Designing an antibody Fv against the transcriptional antiterminator Rof

The starting design is an antibody Fv that lies across the strands and an adjoining loop of Rof, a transcriptional antiterminator from Acidithiobacillaceae. No binding was measured, and every structure and outcome here is a computed prediction.

Target sequence: MSAPAEPYVPISCALHSELELAAMRRRPLQLQLRNGRSLRGTITDVWTAYGREWLLLAVQSASSRSDYLIDLTQIEGAYAVQS

Starting design: VH: EVQLQESGPSLVKPSQTLSLTCSVTGDSVTSDDWSWIRKFPGNKLEYMGYIDTSGNTNYHPSLKSRISITRDTSKNQYYLQLNSVTTEDTATYYCASYRGPVWGAGTTVTVSS VL: DIVLTQSPATLSVTPGDSVSLSCRASQSIEMMLHWYQQKSHESPRLLIKYAVKSLSGIPSRFSGSGSGTDFTLSINSVETEDFGMYFCQQRYEEVSTFGGGTKLEIK

In silico complex, binder last:
């Protein structure tokens, strides 16, 4: 068992609703994270564990990772991506 | 419902190329990412690689020089080609969805003279 | 390379016992760990994804826990159909790796 490393700061209801809709529609998103990082991909799963909500973002990347696990409280904004 | 079925030879001679087919039903081969995985004698599993929805591939580093994963959208199939096989390539080969949960039944390939 | 170490290699139990299977990762993989069951002459069956999320149709006696480097698959009151191999798989990297497996066998 581990505690979250950062203080709990909930996302807005509007942002939460945008994420849920994008996940249901499988629409690509650009996510802005609190740590300054920006990730582009599609939400493929959402669940609850350890007192937090999590999403799996499947990214198009040349890096060593195709999937990112993101704590919803770390998301500052979500923006539609034009194909 | 998505189903996967492997097909190909059960016996391949050393130095030859192993070619396997995975037939996908219930989904388009271009709608998801698809994997090849093998299980050696002794119950060791090795993730061989995958092909993504755009047709790009990523392979296990130890196999990069001799592996190829491709697909044919008109037949709704994807393929494994493993060149220059040795007896160490004897295994049960599975096709599977990249993120799970769908696996084929597996096909056992023996590499022997 | 992310190495997954499963322990014990073999676990001999009587039906009705409760057991825990361990998987340890060589570096943090967050919650990016799946658990599989494989019985003789069958393909692997995904039981738990992302350390804790049970798939539909998986008996409730199976549960997963852990994050970071230490993960546990728990089976509460083992049934005769549960004997077989159990594997963990990391999904942190694009090319994943599997643990060496734990054999669950009847005592």

HC and LC mark residues of the antibody's heavy and light chains, and residues without a prefix belong to the target. Numbering is sequential along each chain.

The light chain makes most of the initial contacts. LC M31, LC M32 and LC Y50 cover a hydrophobic patch formed by the target's W47, Y50, W54, L56 and L69, while LC K49 and LC K53 form salt bridges with D45. Further along, LC E30 pairs with R65, LC R91 and HC R99 pair with D67, and HC Y98 hydrogen-bonds to S66. Each variant is made from, and compared with, the best design so far, called the reference.

1. Are HC Y50→F, HC Y98→N and LC E93→K expected to increase affinity for the target? No, a large decrease is expected. In the reference, HC Y98 in CDR-H3 hydrogen-bonds to S66, while HC Y50 and LC E93 only graze S66 and S64, respectively. The variant cannot be placed reliably on the target, so its contacts are unknown. Losing the ring at HC 98 may matter, but the three replacements cannot be separated.

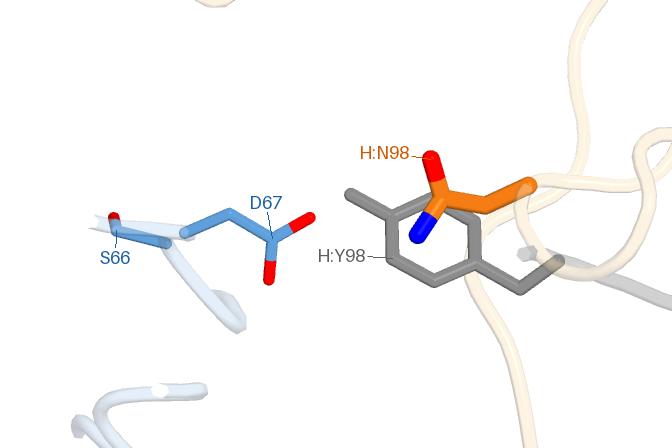
HC Y98→N near the target's S66 and D67, with the old side chain gray, the new one orange and target residues blue, as in all close-ups. Dashes in these pictures mark polar contacts in a single prediction; a bond that most other predictions lack is treated as absent in the text.

2. What is LC M32→L predicted to do to target engagement? It probably strengthens it. In CDR-L1, methionine rests on L56 and L69, whereas leucine rests on L69 alone, and LC Y50 gains a hydrogen bond to D45. Leucine keeps the position hydrophobic with a less flexible side chain, which may help its neighbors settle. This variant becomes the reference.

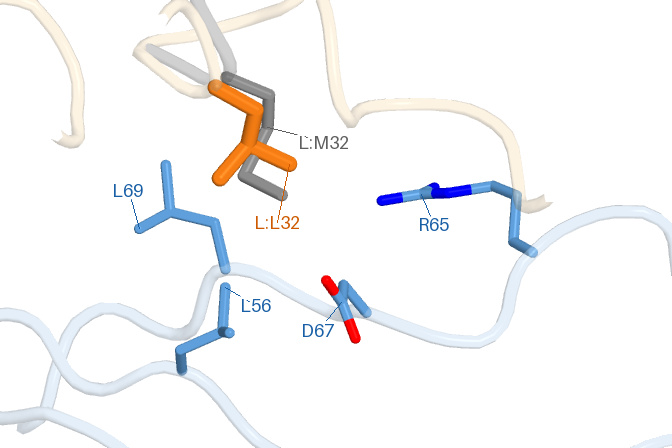
LC M32→L with the target's L56, R65, D67 and L69.

3. Does HC D52→L make the modelled antibody stick better? Yes, predicted binding improves. The aspartate in CDR-H2 hardly reaches Q60, but leucine lies against S63, S64 and R65. Around it, HC D33 gains a salt bridge to R65, HC T53 shifts its hydrogen bond from Q60 to R65, and HC S54 bonds to the A62 backbone, although LC Y92 lets go of R65. Even a polar loop offers carbon atoms to pack against, and leucine can probably cover them without the cost of burying a charge. The replacement is kept.

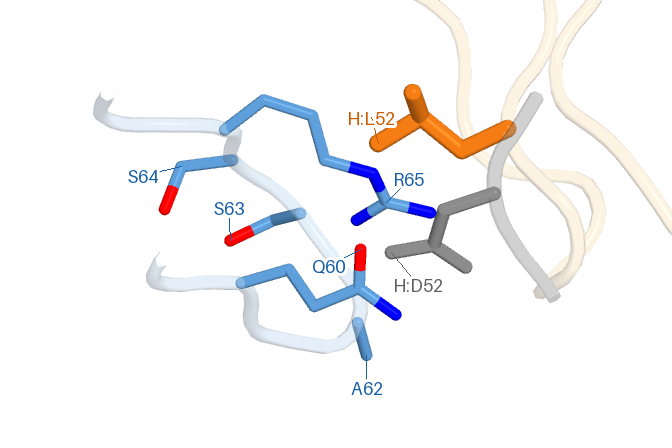
HC D52→L beside the target's Q60, A62, S63, S64 and R65.

4. Can LC M31→W, LC Y50→P and LC E94→T be regarded as beneficial? No, they are predicted to be highly detrimental. In the reference, LC M31 fits among the target's W47, Y50, W54 and L69, LC Y50 covers D45, W47 and L56, and LC E94 holds S64 and R65. No dependable pose emerges for the variant. Tryptophan may crowd the patch, and proline removes a broad ring while constraining the backbone, but neither is tested alone.

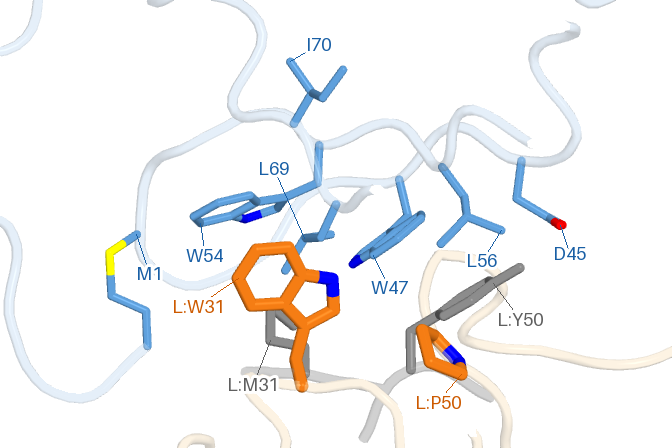
LC M31→W and LC Y50→P, overlaid on the reference pose, with the target's M1, D45, W47, W54, L56, L69 and I70.

5. Should we expect higher affinity from HC T53→L and LC Y50→S? No, the expected affinity falls sharply. HC 53 trades a hydrogen bond to R65 for packing on Q60. Serine at LC 50 in CDR-L2 still touches W47 but loses the tyrosine's contacts with D45 and L56. HC L52 also slips off R65, and HC N58 loses its bond to the S63 backbone. Serine is probably too small for this surface, though both replacements may contribute.

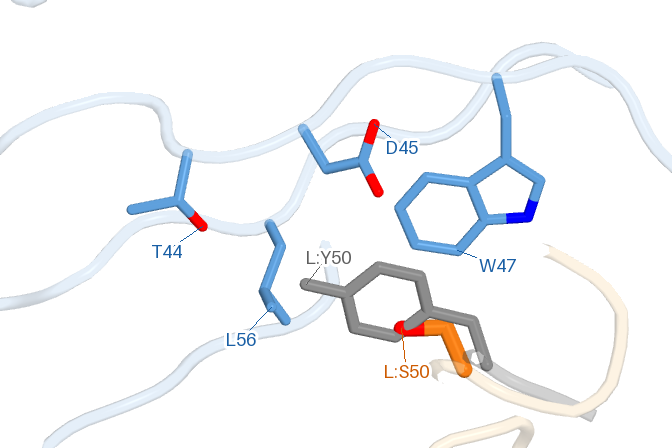
LC Y50→S with the target's T44, D45, W47 and L56.

6. How are HC N56→G, HC R99→E and LC E93→S predicted to affect engagement? Stronger engagement is likely. Reversing the charge at HC 99 in CDR-H3 exchanges the salt bridge to D67 for bridges to R26 and R65. Glycine at HC 56 gives up its hold on A62, and LC 93 has no lasting contact in either form. HC D33 now bonds to Q60, and HC Y50 engages S64 and the R65 backbone, while HC L52, HC T53 and HC S54 each lose a contact. An acid between two arginines is a plausible source of the gain, but it is not isolated. All three replacements carry forward.

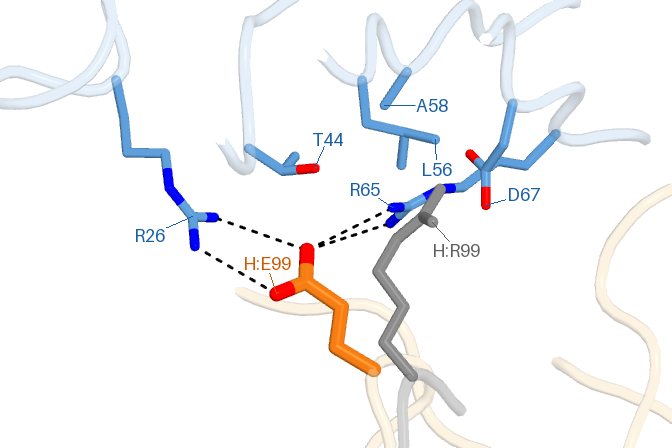
HC R99→E among the target's R26, T44, L56, A58, R65 and D67.

7. Would HC D33→Y, LC E30→Q and LC K53→R give a tighter hold on the target? No, predicted binding gets worse. Tyrosine at HC 33 in CDR-H1 keeps the hydrogen bond to Q60 and packs on Q60 and R65, but cannot form the salt bridge to R65. LC 30 skims L69 as before, and arginine at LC 53 repeats lysine's contacts with D45 and W47. HC E99 also loses R26, and LC M31 loses W47. The missing charge at HC 33 is a reasonable suspect.

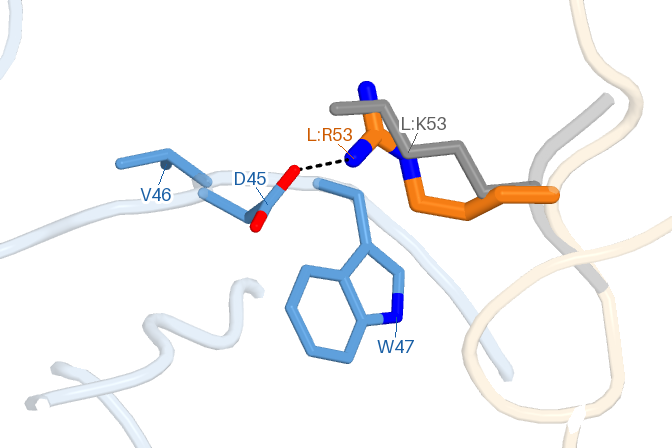
LC K53→R next to the target's D45, V46 and W47.

8. Do HC Y50→S, LC K49→Y and LC V52→I count as helpful? No, the model finds them very harmful. Serine at HC 50 abandons S64 and the R65 backbone. Tyrosine at the framework position LC 49 only brushes D45, where lysine made a salt bridge, and LC 52 moves from the target's Y50 to A49. LC M31 also comes off W47 and W54, and HC E99 off R26. The loss of contacts in both chains probably explains the drop.

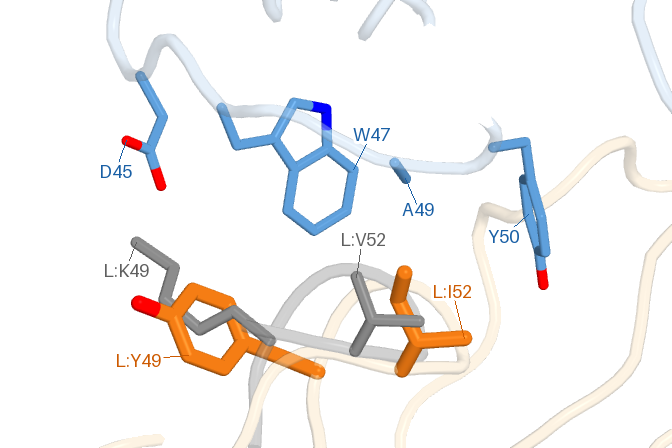
LC V52→I and LC K49→Y with the target's D45, W47, A49 and Y50.

9. Is affinity expected to rise with LC K49→Y and LC Y50→R? No, a steep decline is expected. The salt bridge to D45 passes from LC 49 to the new arginine, which touches W47 but lacks the tyrosine's packing on D45 and L56. HC E99 loses R26 and ends up near the like-charged D67. Supplying a positive charge from the next position is apparently no substitute for lysine and tyrosine together.

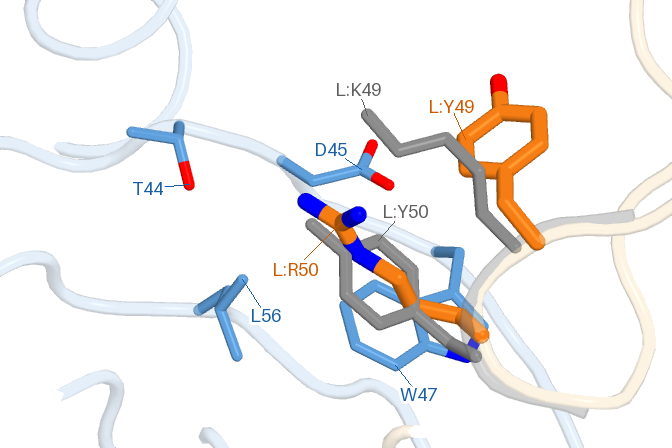
LC Y50→R and LC K49→Y with the target's T44, D45, W47 and L56.

10. What consequence do you predict for HC D33→T, HC L52→Q and HC S54→V? Engagement is probably much weaker. Threonine loses the aspartate's bonds to Q60 and R65. Glutamine bonds to the backbone of S61 and S63 but retains only S64 from leucine's packing, and HC 54 remains peripheral. Again HC E99 leaves R26 and sits close to D67. The new hydrogen bonds seem not to repay the lost charge pairing and packing.

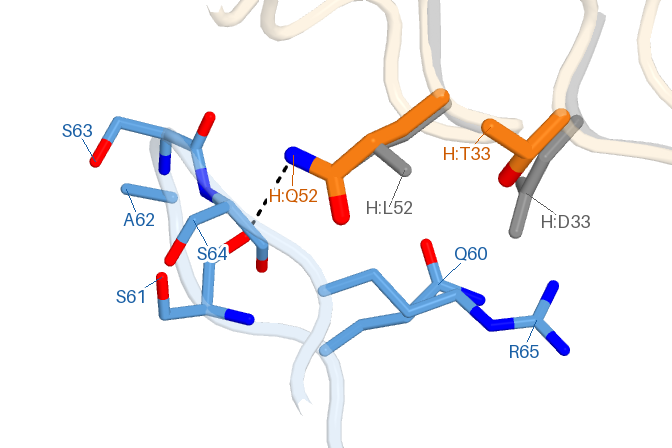
HC L52→Q and HC D33→T along the target's Q60, S61, A62, S63, S64 and R65.

11. In your view, do HC T57→A and LC K53→Q help the antibody stick? Yes, modelled binding improves. HC 57 scarcely meets S63 before or after. Glutamine at LC 53 stays on W47 and turns the salt bridge to D45 into a hydrogen bond. HC S54 regains the A62 backbone and LC M31 reaches A49, while hydrogen bonds from LC Y50 to D45 and LC E94 to S64 disappear. With LC K49 in place, D45 may not need a second positive partner, though these contacts do not clearly explain the gain. Both replacements join the reference.

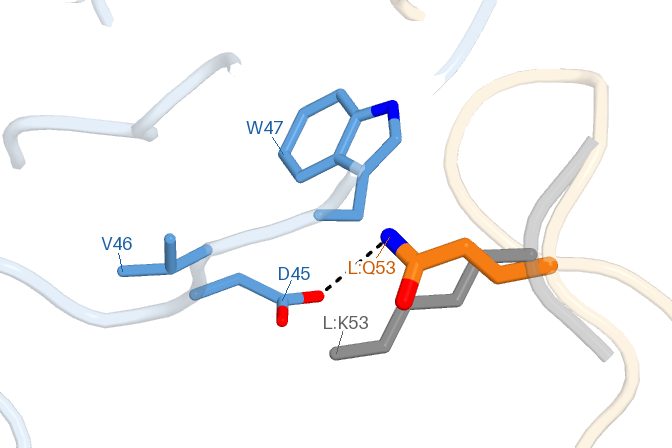
LC K53→Q beside the target's D45, V46 and W47.

12. Can HC D33→E, LC L32→I and LC R91→I be called an advantage? No, they are a severe disadvantage in the prediction. Glutamate preserves the bonds to Q60 and R65, isoleucine at LC 32 packs on L56 where leucine now sits loosely, and LC 91 only grazes D67 either way. Elsewhere, hydrogen bonds to A62, D45 and S66 give way to others with Q60, S63 and S64. The contacts offer no clear reason for so large a loss.

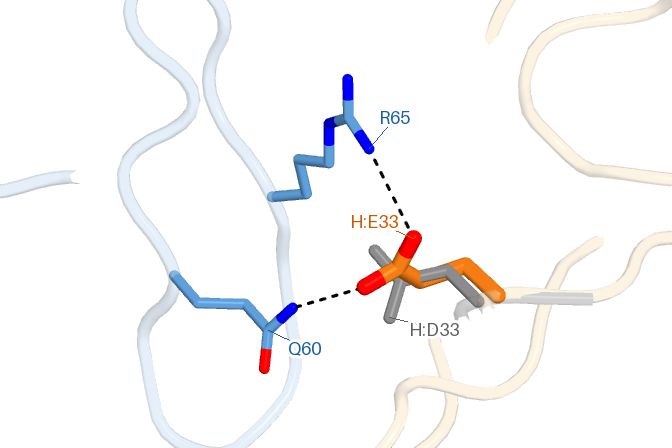
HC D33→E with the target's Q60 and R65.

13. Are HC L52→D and LC K49→I expected to raise affinity? No, a large drop is expected. In the reference, HC L52 packs on Q60, S63 and S64, and LC K49 pairs with D45. The variant finds no trustworthy position on the target. Restoring aspartate undoes the favorable replacement of variant 3, and isoleucine cannot balance the charge of D45, so both may play a part.

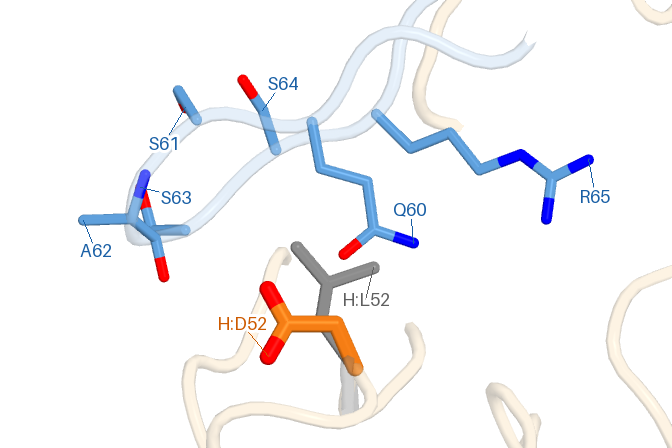
HC L52→D, overlaid on the reference pose, with the target's Q60, S61, A62, S63, S64 and R65.

14. What is the predicted effect of HC Y98→I, LC Y50→Q and LC E94→Q on engagement? It is probably far weaker. By now HC Y98 lies against R65, LC Y50 covers D45, W47 and L56, and LC E94 bonds to S66. The variant's placement is too uncertain to show what survives. Removing two aromatic rings at once is a plausible cause, though LC 94 could also matter.

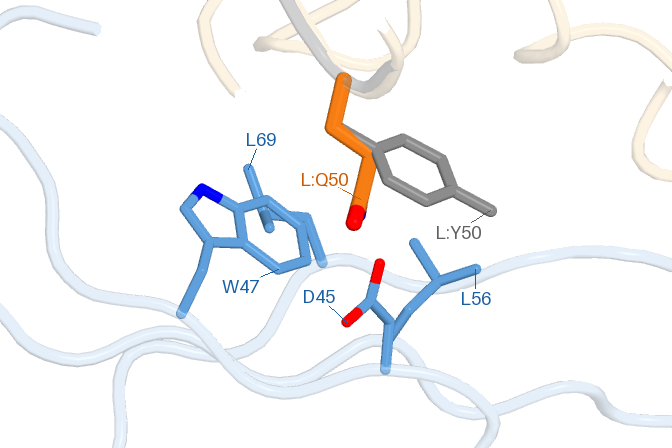
LC Y50→Q, overlaid on the reference pose, with the target's D45, W47, L56 and L69.

15. Does HC Y98→F make the antibody hold on better? No, predicted binding stays roughly where it was. Phenylalanine packs on R65 just as tyrosine does, which suggests that the ring serves here and the hydroxyl is dispensable. The reference keeps its tyrosine.

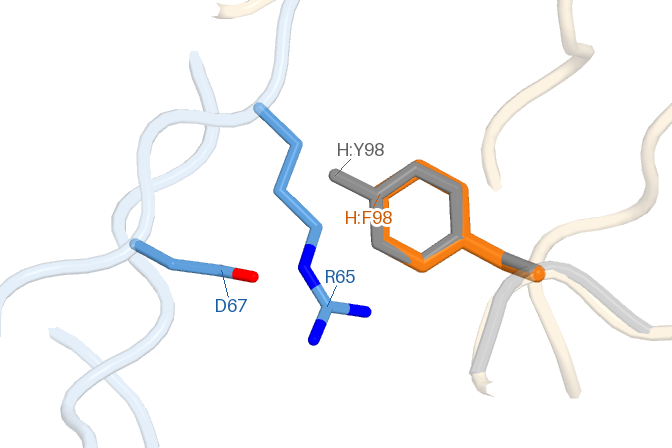
HC Y98→F with the target's R65 and D67.

The best design overall is variant 11, which carries HC D52→L, HC N56→G, HC T57→A, HC R99→E, LC M32→L, LC K53→Q and LC E93→S. It is predicted to bind far better than the start, with a confidently modelled interface.

Final design: VH: EVQLQESGPSLVKPSQTLSLTCSVTGDSVTSDDWSWIRKFPGNKLEYMGYILTSGGANYHPSLKSRISITRDTSKNQYYLQLNSVTTEDTATYYCASYEGPVWGAGTTVTVSS VL: DIVLTQSPATLSVTPGDSVSLSCRASQSIEMLLHWYQQKSHESPRLLIKYAVQSLSGIPSRFSGSGSGTDFTLSINSVETEDFGMYFCQQRYSEVSTFGGGTKLEIK

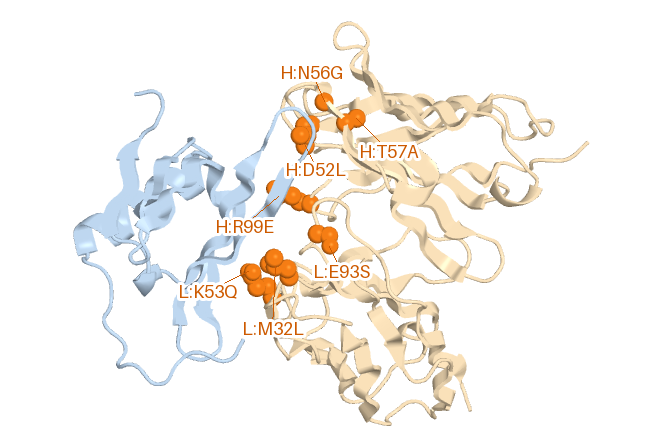
The whole final complex, with the target pale blue, the antibody pale orange and side chains that differ from the start as orange spheres.

The predictions favor a binder that holds two regions of Rof. On the hydrophobic patch, they favor methionine at LC 31, leucine at LC 32 and tyrosine at LC 50 across W47 and L56. At the patch's edge, D45 is well served by lysine at LC 49 and a neutral hydrogen-bonding partner, glutamine, at LC 53. Around the loop from Q60 to R65, they favor leucine at HC 52, tyrosine at HC 50 and an aromatic ring at HC 98, with HC D33 and HC E99 pairing with R65 and the latter also with R26. LC E94 adds a hydrogen bond to S66.

The predictions argue against losing the ring at LC 50 or HC 98, removing the charge at LC 49, putting a polar side chain at HC 52, and letting HC E99 drift from R26 toward D67. Every variant that altered HC D33, HC Y50 or LC E94 also fared worse, even when the replacement was conservative. Most of these warnings rest on combined replacements, so the firmest single-position lessons are the preferences for leucine over methionine at LC 32 and over aspartate at HC 52, and the tolerance of phenylalanine at HC 98.